Side-chain changes in a nanobody modelled against UPF0102 protein E6H00_06215

The starting design is a nanobody that sits across a helix and a strand of its target, the UPF0102 protein E6H00_06215 from the Terrabacteria group. All structures and effects described here are computed by comparing predicted interfaces, and none is measured. Residues are numbered sequentially along each chain, without an antibody numbering scheme.

Target, possibly one domain of the protein: MPPGPARGAVGRHTSGHPASEGAPARRQRLGRLGEEAAVAVLRSRGYRILERNVRLRRGEVDVIAEEHGNLVFVEVKARRSEVYGTPAEAVGPRKQRALAALAAAYCSRRGLGERACRFDVVEVRLDRGGRPIRVDVLRDAFRP

Starting design: EVQLVESGGGLVQAGGSLRLSCVASGITFSDSATAWYRQPPGNERDWVATIFVDLTYYADSVKGRFTVSRDNAKNTLYLQMNSLEPEDTATYYCWDHQNDIWGQGTLVTVSS

Predicted structure:
């Protein structure tokens, strides 16, 4: 819901939202905007960002980070403010297994098998102009 | 008990600068967005700038001239306005998304 008197002004979409953009390109842009917001919040909470947009074998992860000695694999879910849902319930069993397999492969390739691993989910709510209005971090969102 | 109070408005000549402040009480600024809006005389409220953590966003009309910042220790949102133009004349409002509250506004008048 836009703020009352500013409803028209907020809906002007003055940056980063071209009218001719197709649905796949729009999803990619929303994903990038959401990831930037997620990374900003994670850094402010003491996470150290190791890698972004990692693609291994049959899976991909949005962010790999470190927090207090834990290796953290982060799935970022960006959505507009009108969409509601909990981050943990939005990551289905197939995606959870893919992330677990990716985490195992990543750790094996880097000799990190002794490190504690954790899976976090970050939900980013964006306004109509693509600006972040809220980020929710669900630590330890699932255990494969 | 939650309040946002803007200050720093006034009369300034074109080309001049002003720094607006918005002090929050009853809340602490958080990981949600805080923003500046403005309402020119006789017009609707327009978005100006948003700050979210260390990310900043600007309306095209103010890019390069205005800077939004936040000092969490002072619980204060700022808008530094440089190279002011008569079209920047408006009442400027601070908004906090988490609490969905607005300040009372501070008037900026830019004379030619």
């Amino acid at each position: 819901m836009p703020p009352g008197p500013a409803r028209g002004a907020v809906g002007r979409h003055t940056s980063g939202h071209p009218a001719s953009e197709g649905a796949p390109a729009r999803r990619q842009r929303l994903g990038r905007l959401g990831e930037e917001a997620a990374v900003a919040v994670l850094r402010s909470r003491g996470y150290r960002i190791l890698e972004r947009n990692v693609r291994l074998r049959r899976g991909e992860v949005d962010v790999i980070a470190e927090e207090h000695g834990n290796l953290v694999f982060v799935e970022v879910k960006a959505r507009r403010s009108e969409v509601y849902g909990t981050p943990a319930e939005a990551v289905g069993p197939r995606k959870q297994r893919a992330l677990a397999a990716l985490a195992a492969a990543y750790c094996s390739r880097r000799g990190l098998g002794e490190r504690a691993c954790r899976f976090d989910v970050v939900e980013v709510r964006l306004d109509r102009g693509g600006r972040p209005i809220r980020v929710d971090v669900l630590r330890d969102a699932f255990r494969p | 008990e939650v309040q946002l109070v803007e200050s720093g408005g006034g009369l300034v000549q074109a080309g001049g600068s002003l720094r607006l402040s918005c002090v929050a009480s009853g809340i602490t600024f958080s990981d949600s967005a805080t923003a500046w809006y403005r309402q020119p005389p006789g017009n609707e409220r327009d978005w100006v700038a948003t700050i979210f953590v260390d990310l900043t966003y600007y309306a095209d009309s103010v890019k390069g001239r205005f800077t939004v910042s936040r000092d969490n220790a002072k619980n204060t949102l700022y808008l530094q306005m440089n190279s002011l133009e008569p079209e920047d004349t408006a009442t400027y409002y601070c908004w906090d998304h988490q609490n969905d509250i607005w300040g009372q506004g501070t008037l900026v008048t830019v004379s030619s």

CDR2 supplies much of the initial interface. Its Phe52 lies against the target's Val41, Pro132 and Val135, while Val53 meets Ala40 and Leu55 covers Ala37 and Ala40 on the target helix. The binder's Tyr57 rests on the target loop at Arg131 and Pro132, and its His97, in CDR3, touches Ile133 of the strand. From the framework, Trp47 reaches the target's Arg131 and Trp102 its Pro3. Each variant is compared with the working design, meaning the best one found up to that point.

T50I, in CDR2, reduces predicted binding sharply. The binder's Thr50 only grazes the target's Arg131, yet with isoleucine no reliable complex is obtained. So marginal a contact does not explain the loss, and the starting design stays in place.

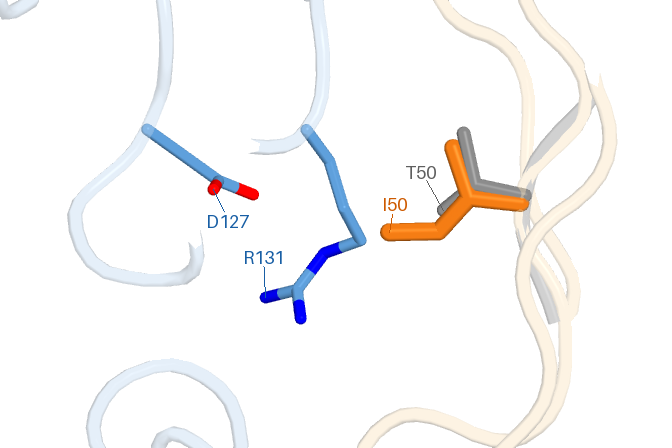
T50I overlaid on the earlier pose near target Asp127 and Arg131, with the old side chain gray, the new one orange and target residues blue. The close-ups each come from a single predicted structure, whose polar contacts are dashed; the discussion ignores those that don't recur across predictions.

With F52L+H97K, the modelled interaction gets stronger. Leu52 keeps the target's Val41 and Pro132, gives up Val135 and picks up Ala37, while Lys97 touches Ile133 as histidine did. The binder's Asp31 now reaches Val41, and its Val53 reaches Val41 and Ser44. A less bulky residue at 52 may let the loops settle against the helix, although the two mutations cannot be credited separately. Both enter the working design.

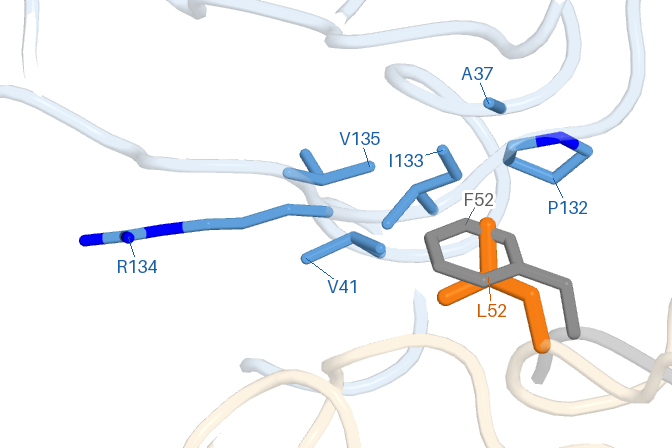
F52L among target Ala37, Val41, Pro132 and Val135.

L52V has a strongly negative predicted effect, leaving no trustworthy pose. Leucine spans the target's Ala37 and Val41 on the helix and Pro132 on the loop. Valine is also hydrophobic, but is probably too short to bridge them, and Leu52 is retained.

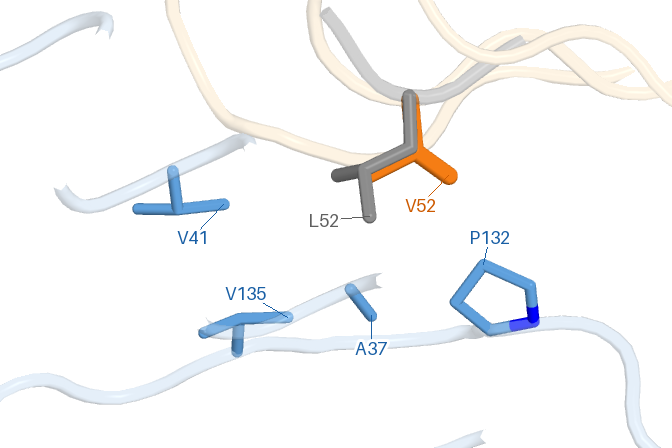
L52V superposed on the earlier pose, with target Ala37, Val41, Pro132 and Val135.

A33V, in CDR1, is predicted to boost binding greatly. Alanine touches only the target's Ile133, whereas valine also lies against Pro132 and Arg134. In CDR3, Lys97 loses its contact with Ile133, but Gln98 now hydrogen-bonds to the target's Arg134 through backbone, to the main chain of Val135 and to Asp136. The added methyl groups appear to fill a gap beside the strand, seating the binder so that these bonds can form. Val33 is carried forward.

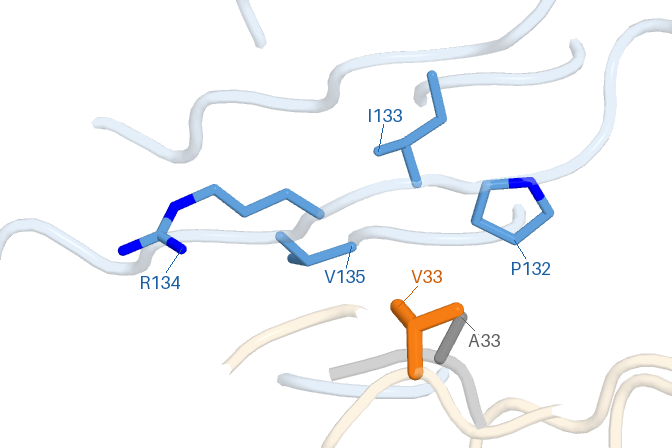
A33V beside target Pro132, Ile133, Arg134 and Val135.

Y57R scores far below the working design. Arginine still meets the target's Arg131 and adds hydrogen bonds to the backbone of Gly129 and Gly130, but it leaves Pro132, and the binder's Gln98 loses its bond to Asp136. An aromatic ring packs well on proline, and the new bonds evidently fail to compensate. A positive charge beside Arg131 may add to the cost. Tyr57 stays.

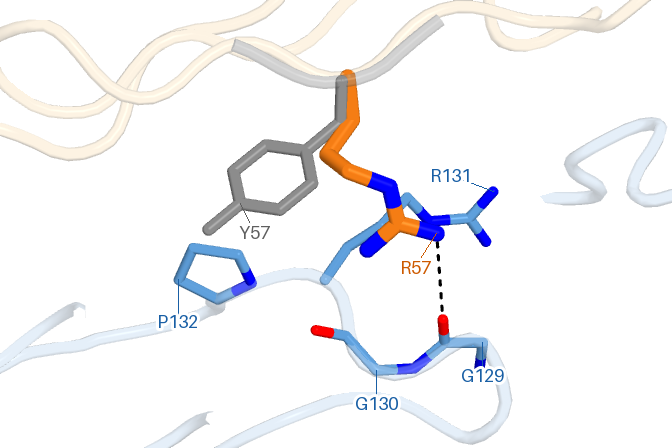
Y57R next to target Gly129, Gly130, Arg131 and Pro132.

For D31N+V33L, predicted binding is much reduced, and the binder cannot be placed with confidence. Asp31 in the working design forms a hydrogen bond with the target's Ser44 and a salt bridge with the target's Arg45. Asparagine lacks the charge for that bridge, and leucine may overfill the space Val33 occupies along Pro132, Ile133 and Arg134. Either could be responsible, and neither is kept.

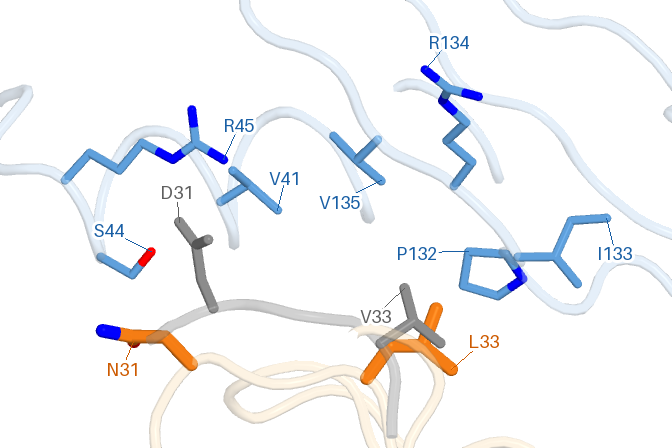
D31N+V33L with target Val41, Ser44, Arg45 and Pro132 to Val135.

N99H leaves predicted binding essentially unchanged. Neither asparagine nor histidine at this CDR3 position makes a lasting contact with the target, which fits the neutral result. The working design keeps Asn99.

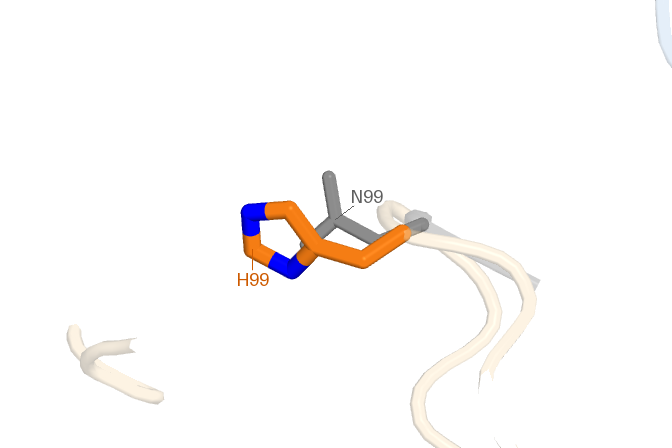
N99H, with no target residue close enough to be drawn.

The modelled interaction becomes far weaker with V53I+Y57F, which yields no dependable pose. The binder's Val53 already lies against Ala40, Val41 and Ser44 of the target helix, where a longer branch may not fit. Phenylalanine preserves the ring that covers Arg131 and Pro132 but removes its hydroxyl. Both changes are chemically modest, their effects cannot be separated, and the pair is dropped.

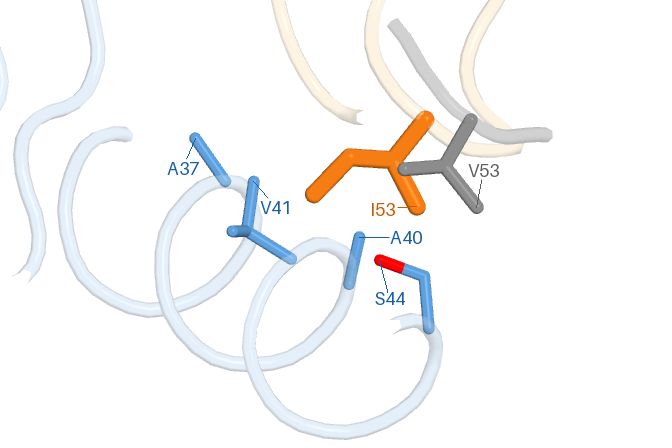
V53I laid onto the earlier pose, facing target Ala37, Ala40, Val41 and Ser44.

L52A is predicted to diminish binding severely, and no convincing complex emerges. A lone methyl group presumably leaves empty most of the space that leucine fills between the target's Ala37, Val41 and Pro132. The working design is unaltered.

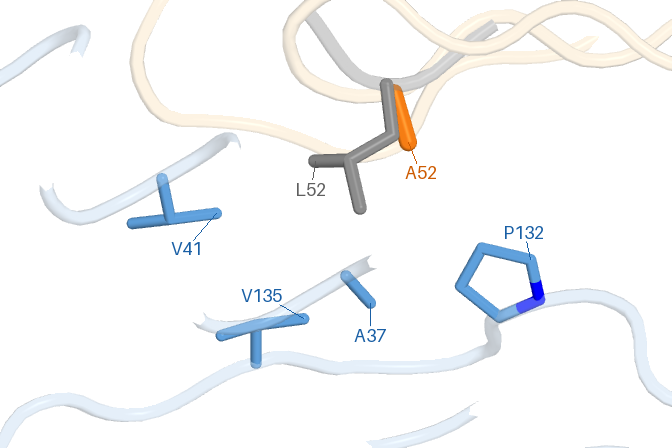
L52A overlaid on the earlier pose, near target Ala37, Val41, Pro132 and Val135.

L52G likewise scores far below the working design and gives no reliable placement. Glycine offers no side chain to the target's hydrophobic patch and may also loosen CDR2. Together with valine and alanine, it suggests that the position needs leucine's reach, so Leu52 remains.

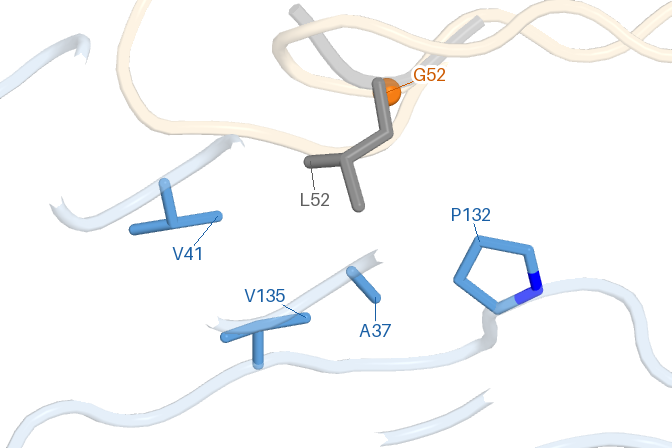
L52G superposed on the earlier pose, with target Ala37, Val41, Pro132 and Val135.

Q98H reduces predicted binding. Histidine still rests against the target's Arg134, but makes none of glutamine's hydrogen bonds to Arg134, Val135 and Asp136, and the binder's Val33 loses touch with Arg134. A flexible side chain ending in an amide can probably align with the strand's polar groups in a way that the stiffer imidazole cannot. Gln98 is retained.

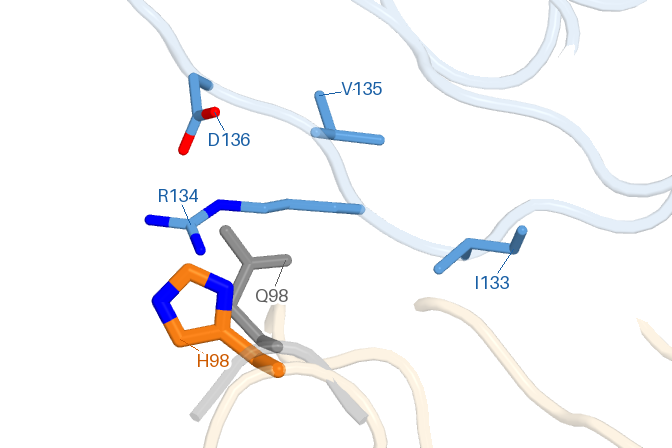
Q98H alongside target Ile133, Arg134, Val135 and Asp136.

The predicted effect of W95S, at the base of CDR3, is positive. Neither tryptophan nor serine holds a persistent contact with the target, but the binder's framework residue Asp46 gains a salt bridge with the target's Arg7. Removing the large indole may allow the target's N-terminal segment to lie differently against the framework, although the contacts do not establish that mechanism. Ser95 joins the working design.

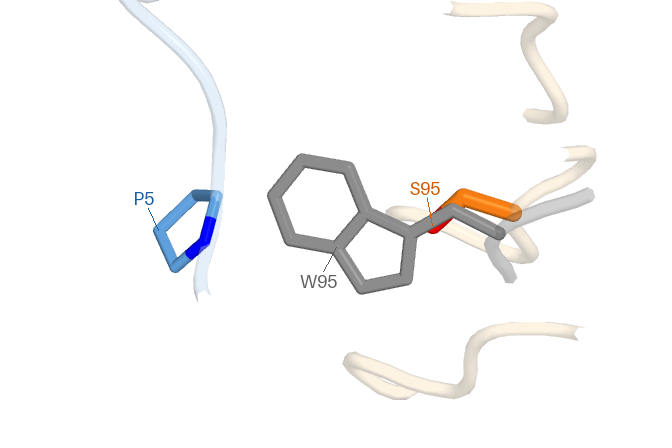
W95S near target Pro5.

With L52H, predicted binding falls steeply and the pose becomes uncertain. Histidine is close to leucine in size, but it presents polar ring nitrogens to the target's nonpolar Ala37, Val41 and Pro132. Since phenylalanine docks here in the starting design, polarity is a likelier problem than the ring itself. Leu52 is kept.

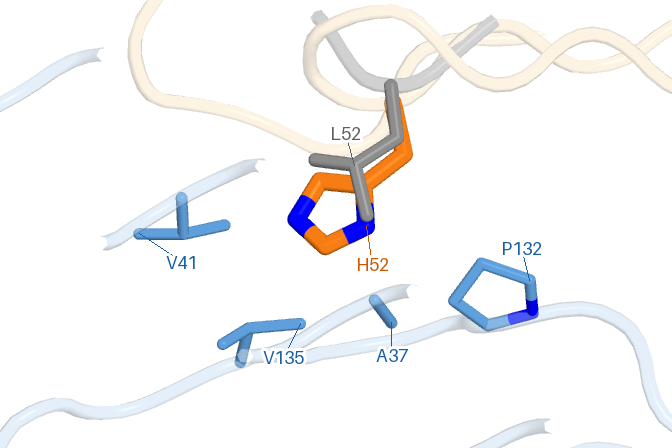
L52H laid onto the earlier pose, among target Ala37, Val41, Pro132 and Val135.

V33F+Y57F makes the modelled interaction much weaker, with no credible docked arrangement. A phenyl ring may be too large for Val33's place against the target's Pro132, Ile133 and Arg134, as suspected for leucine. However, Y57F also appears in an earlier pair that lost its pose, so the missing hydroxyl could matter too. Neither mutation is adopted.

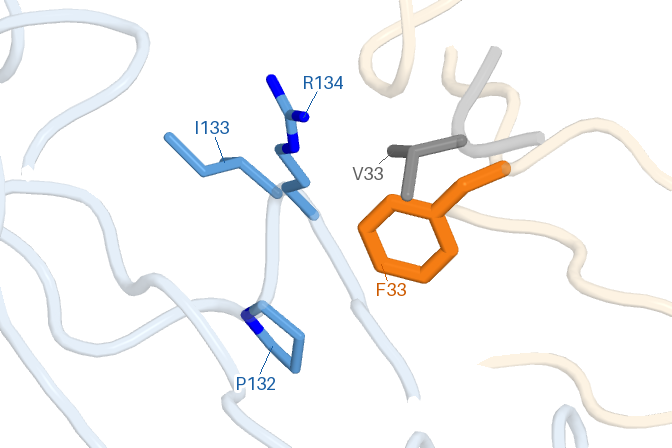
V33F beside target Pro132, Ile133 and Arg134.

L52A, now made in the design carrying Ser95, again has a large negative predicted effect and gives no secure pose. Whatever Ser95 contributes, it does not appear to replace leucine's packing on the target's Ala37, Val41 and Pro132. The mutation is set aside.

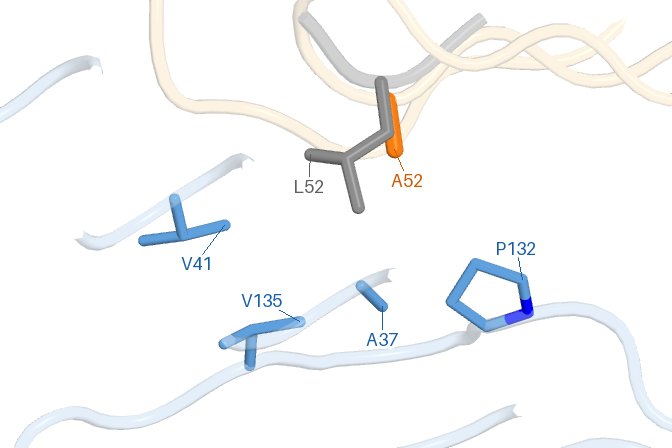
L52A with target Ala37, Val41, Pro132 and Val135.

D31Y scores below the working design. Tyrosine lies against the target's Ser44 and Arg45, but the salt bridge from aspartate to that arginine is gone. This polar part of the helix seems to reward a complementary charge more than added surface, and Asp31 stays.

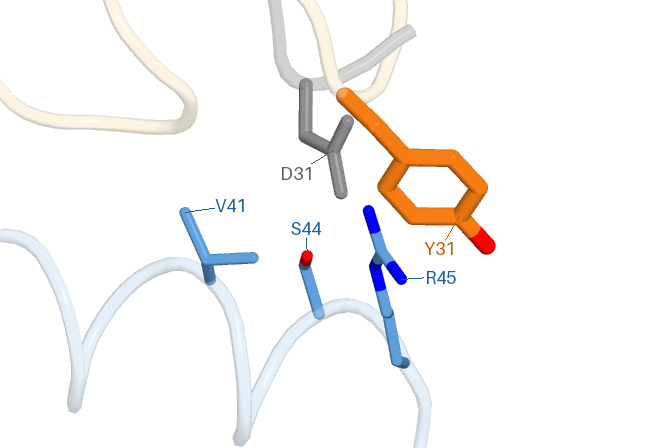
D31Y facing target Val41, Ser44 and Arg45.

Y57N is predicted to diminish binding. Asparagine maintains contact with the target's Arg131 but does not reach Pro132. Arginine at this position loses the same proline contact, which supports the inference that covering Pro132 is an important part of tyrosine's role. Tyr57 is retained.

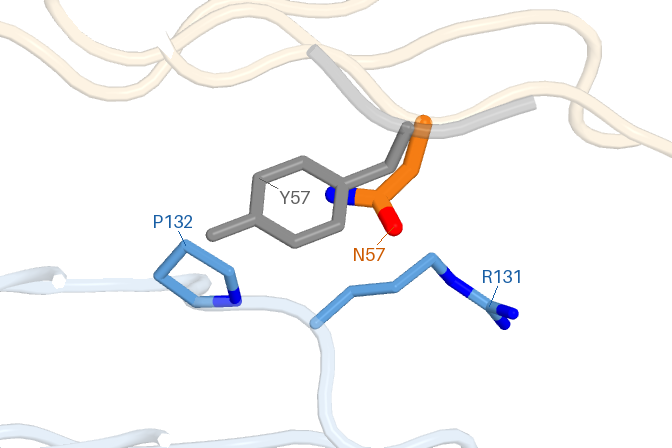
Y57N next to target Arg131 and Pro132.

Predicted binding is greatly reduced by L55G+Q98I, for which no confident complex is found. Glycine removes the side chain with which Leu55 covers the target's Ala40, and isoleucine cannot make Gln98's side-chain hydrogen bonds to Val135 and Asp136. The pair alters contacts on both helix and strand, so the loss cannot be assigned to either, and it is not carried forward.

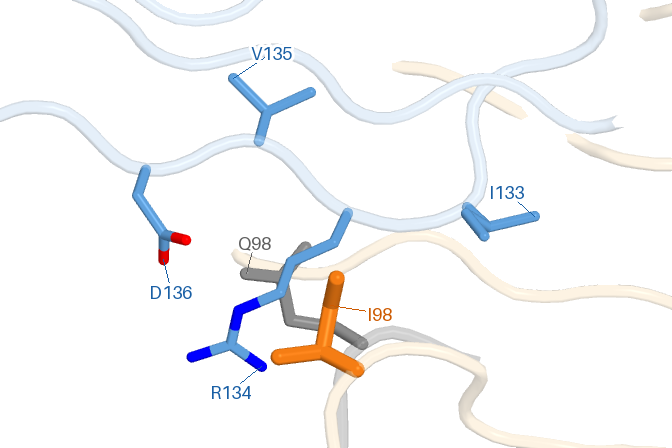
Q98I overlaid on the earlier pose, along target Ile133, Arg134, Val135 and Asp136.

The best design overall carries A33V+F52L+W95S+H97K. Its predicted binding is far better than that of the starting design, and its interface is modelled with confidence. Lys97 again touches the target's Ile133. The framework also engages the target's N-terminal segment: the binder's Tyr37 rests on Ala6, its Glu44 and Asp46 form salt bridges with Arg7, and its Arg45 makes a backbone-to-backbone hydrogen bond with that same residue.

Final design: EVQLVESGGGLVQAGGSLRLSCVASGITFSDSVTAWYRQPPGNERDWVATILVDLTYYADSVKGRFTVSRDNAKNTLYLQMNSLEPEDTATYYCSDKQNDIWGQGTLVTVSS

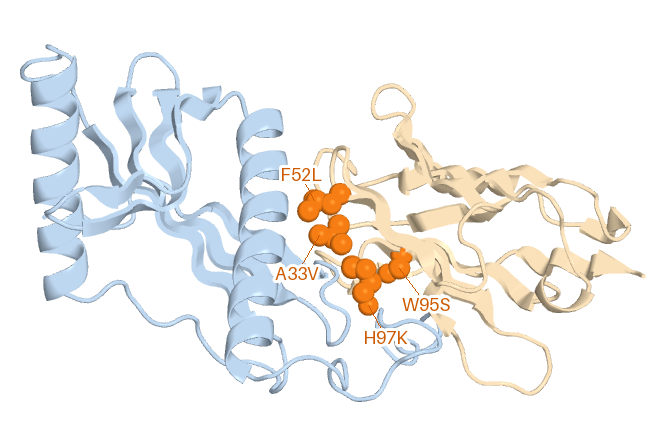
The whole final complex, with the target pale blue, the binder pale orange and the side chains that differ from the start as orange spheres.

The predictions favor a binder with closely fitted hydrophobic side chains where the target's helix meets its loop and strand. Leucine at binder position 52 bridges Ala37, Val41 and Pro132, with Val53 and Leu55 covering the adjacent helix. Valine at 33 suits the stretch from Pro132 to Arg134, and tyrosine at 57 covers Arg131 and Pro132. Around this core, the predictions favor specific polar partners: glutamine at 98 for the strand from Arg134 to Asp136, aspartate at 31 for the target's Arg45, and acidic framework residues for its Arg7. Serine is preferred to tryptophan at 95, apparently for indirect reasons, while position 99 accepts asparagine or histidine equally.

The predictions argue against smaller or polar residues at 52, isoleucine at 50, arginine or asparagine at 57, histidine at 98 and tyrosine at 31. Enlarging Val33 or Val53, shrinking Leu55 and removing the hydroxyl of Tyr57 also look unfavorable, although that evidence comes only from paired mutations.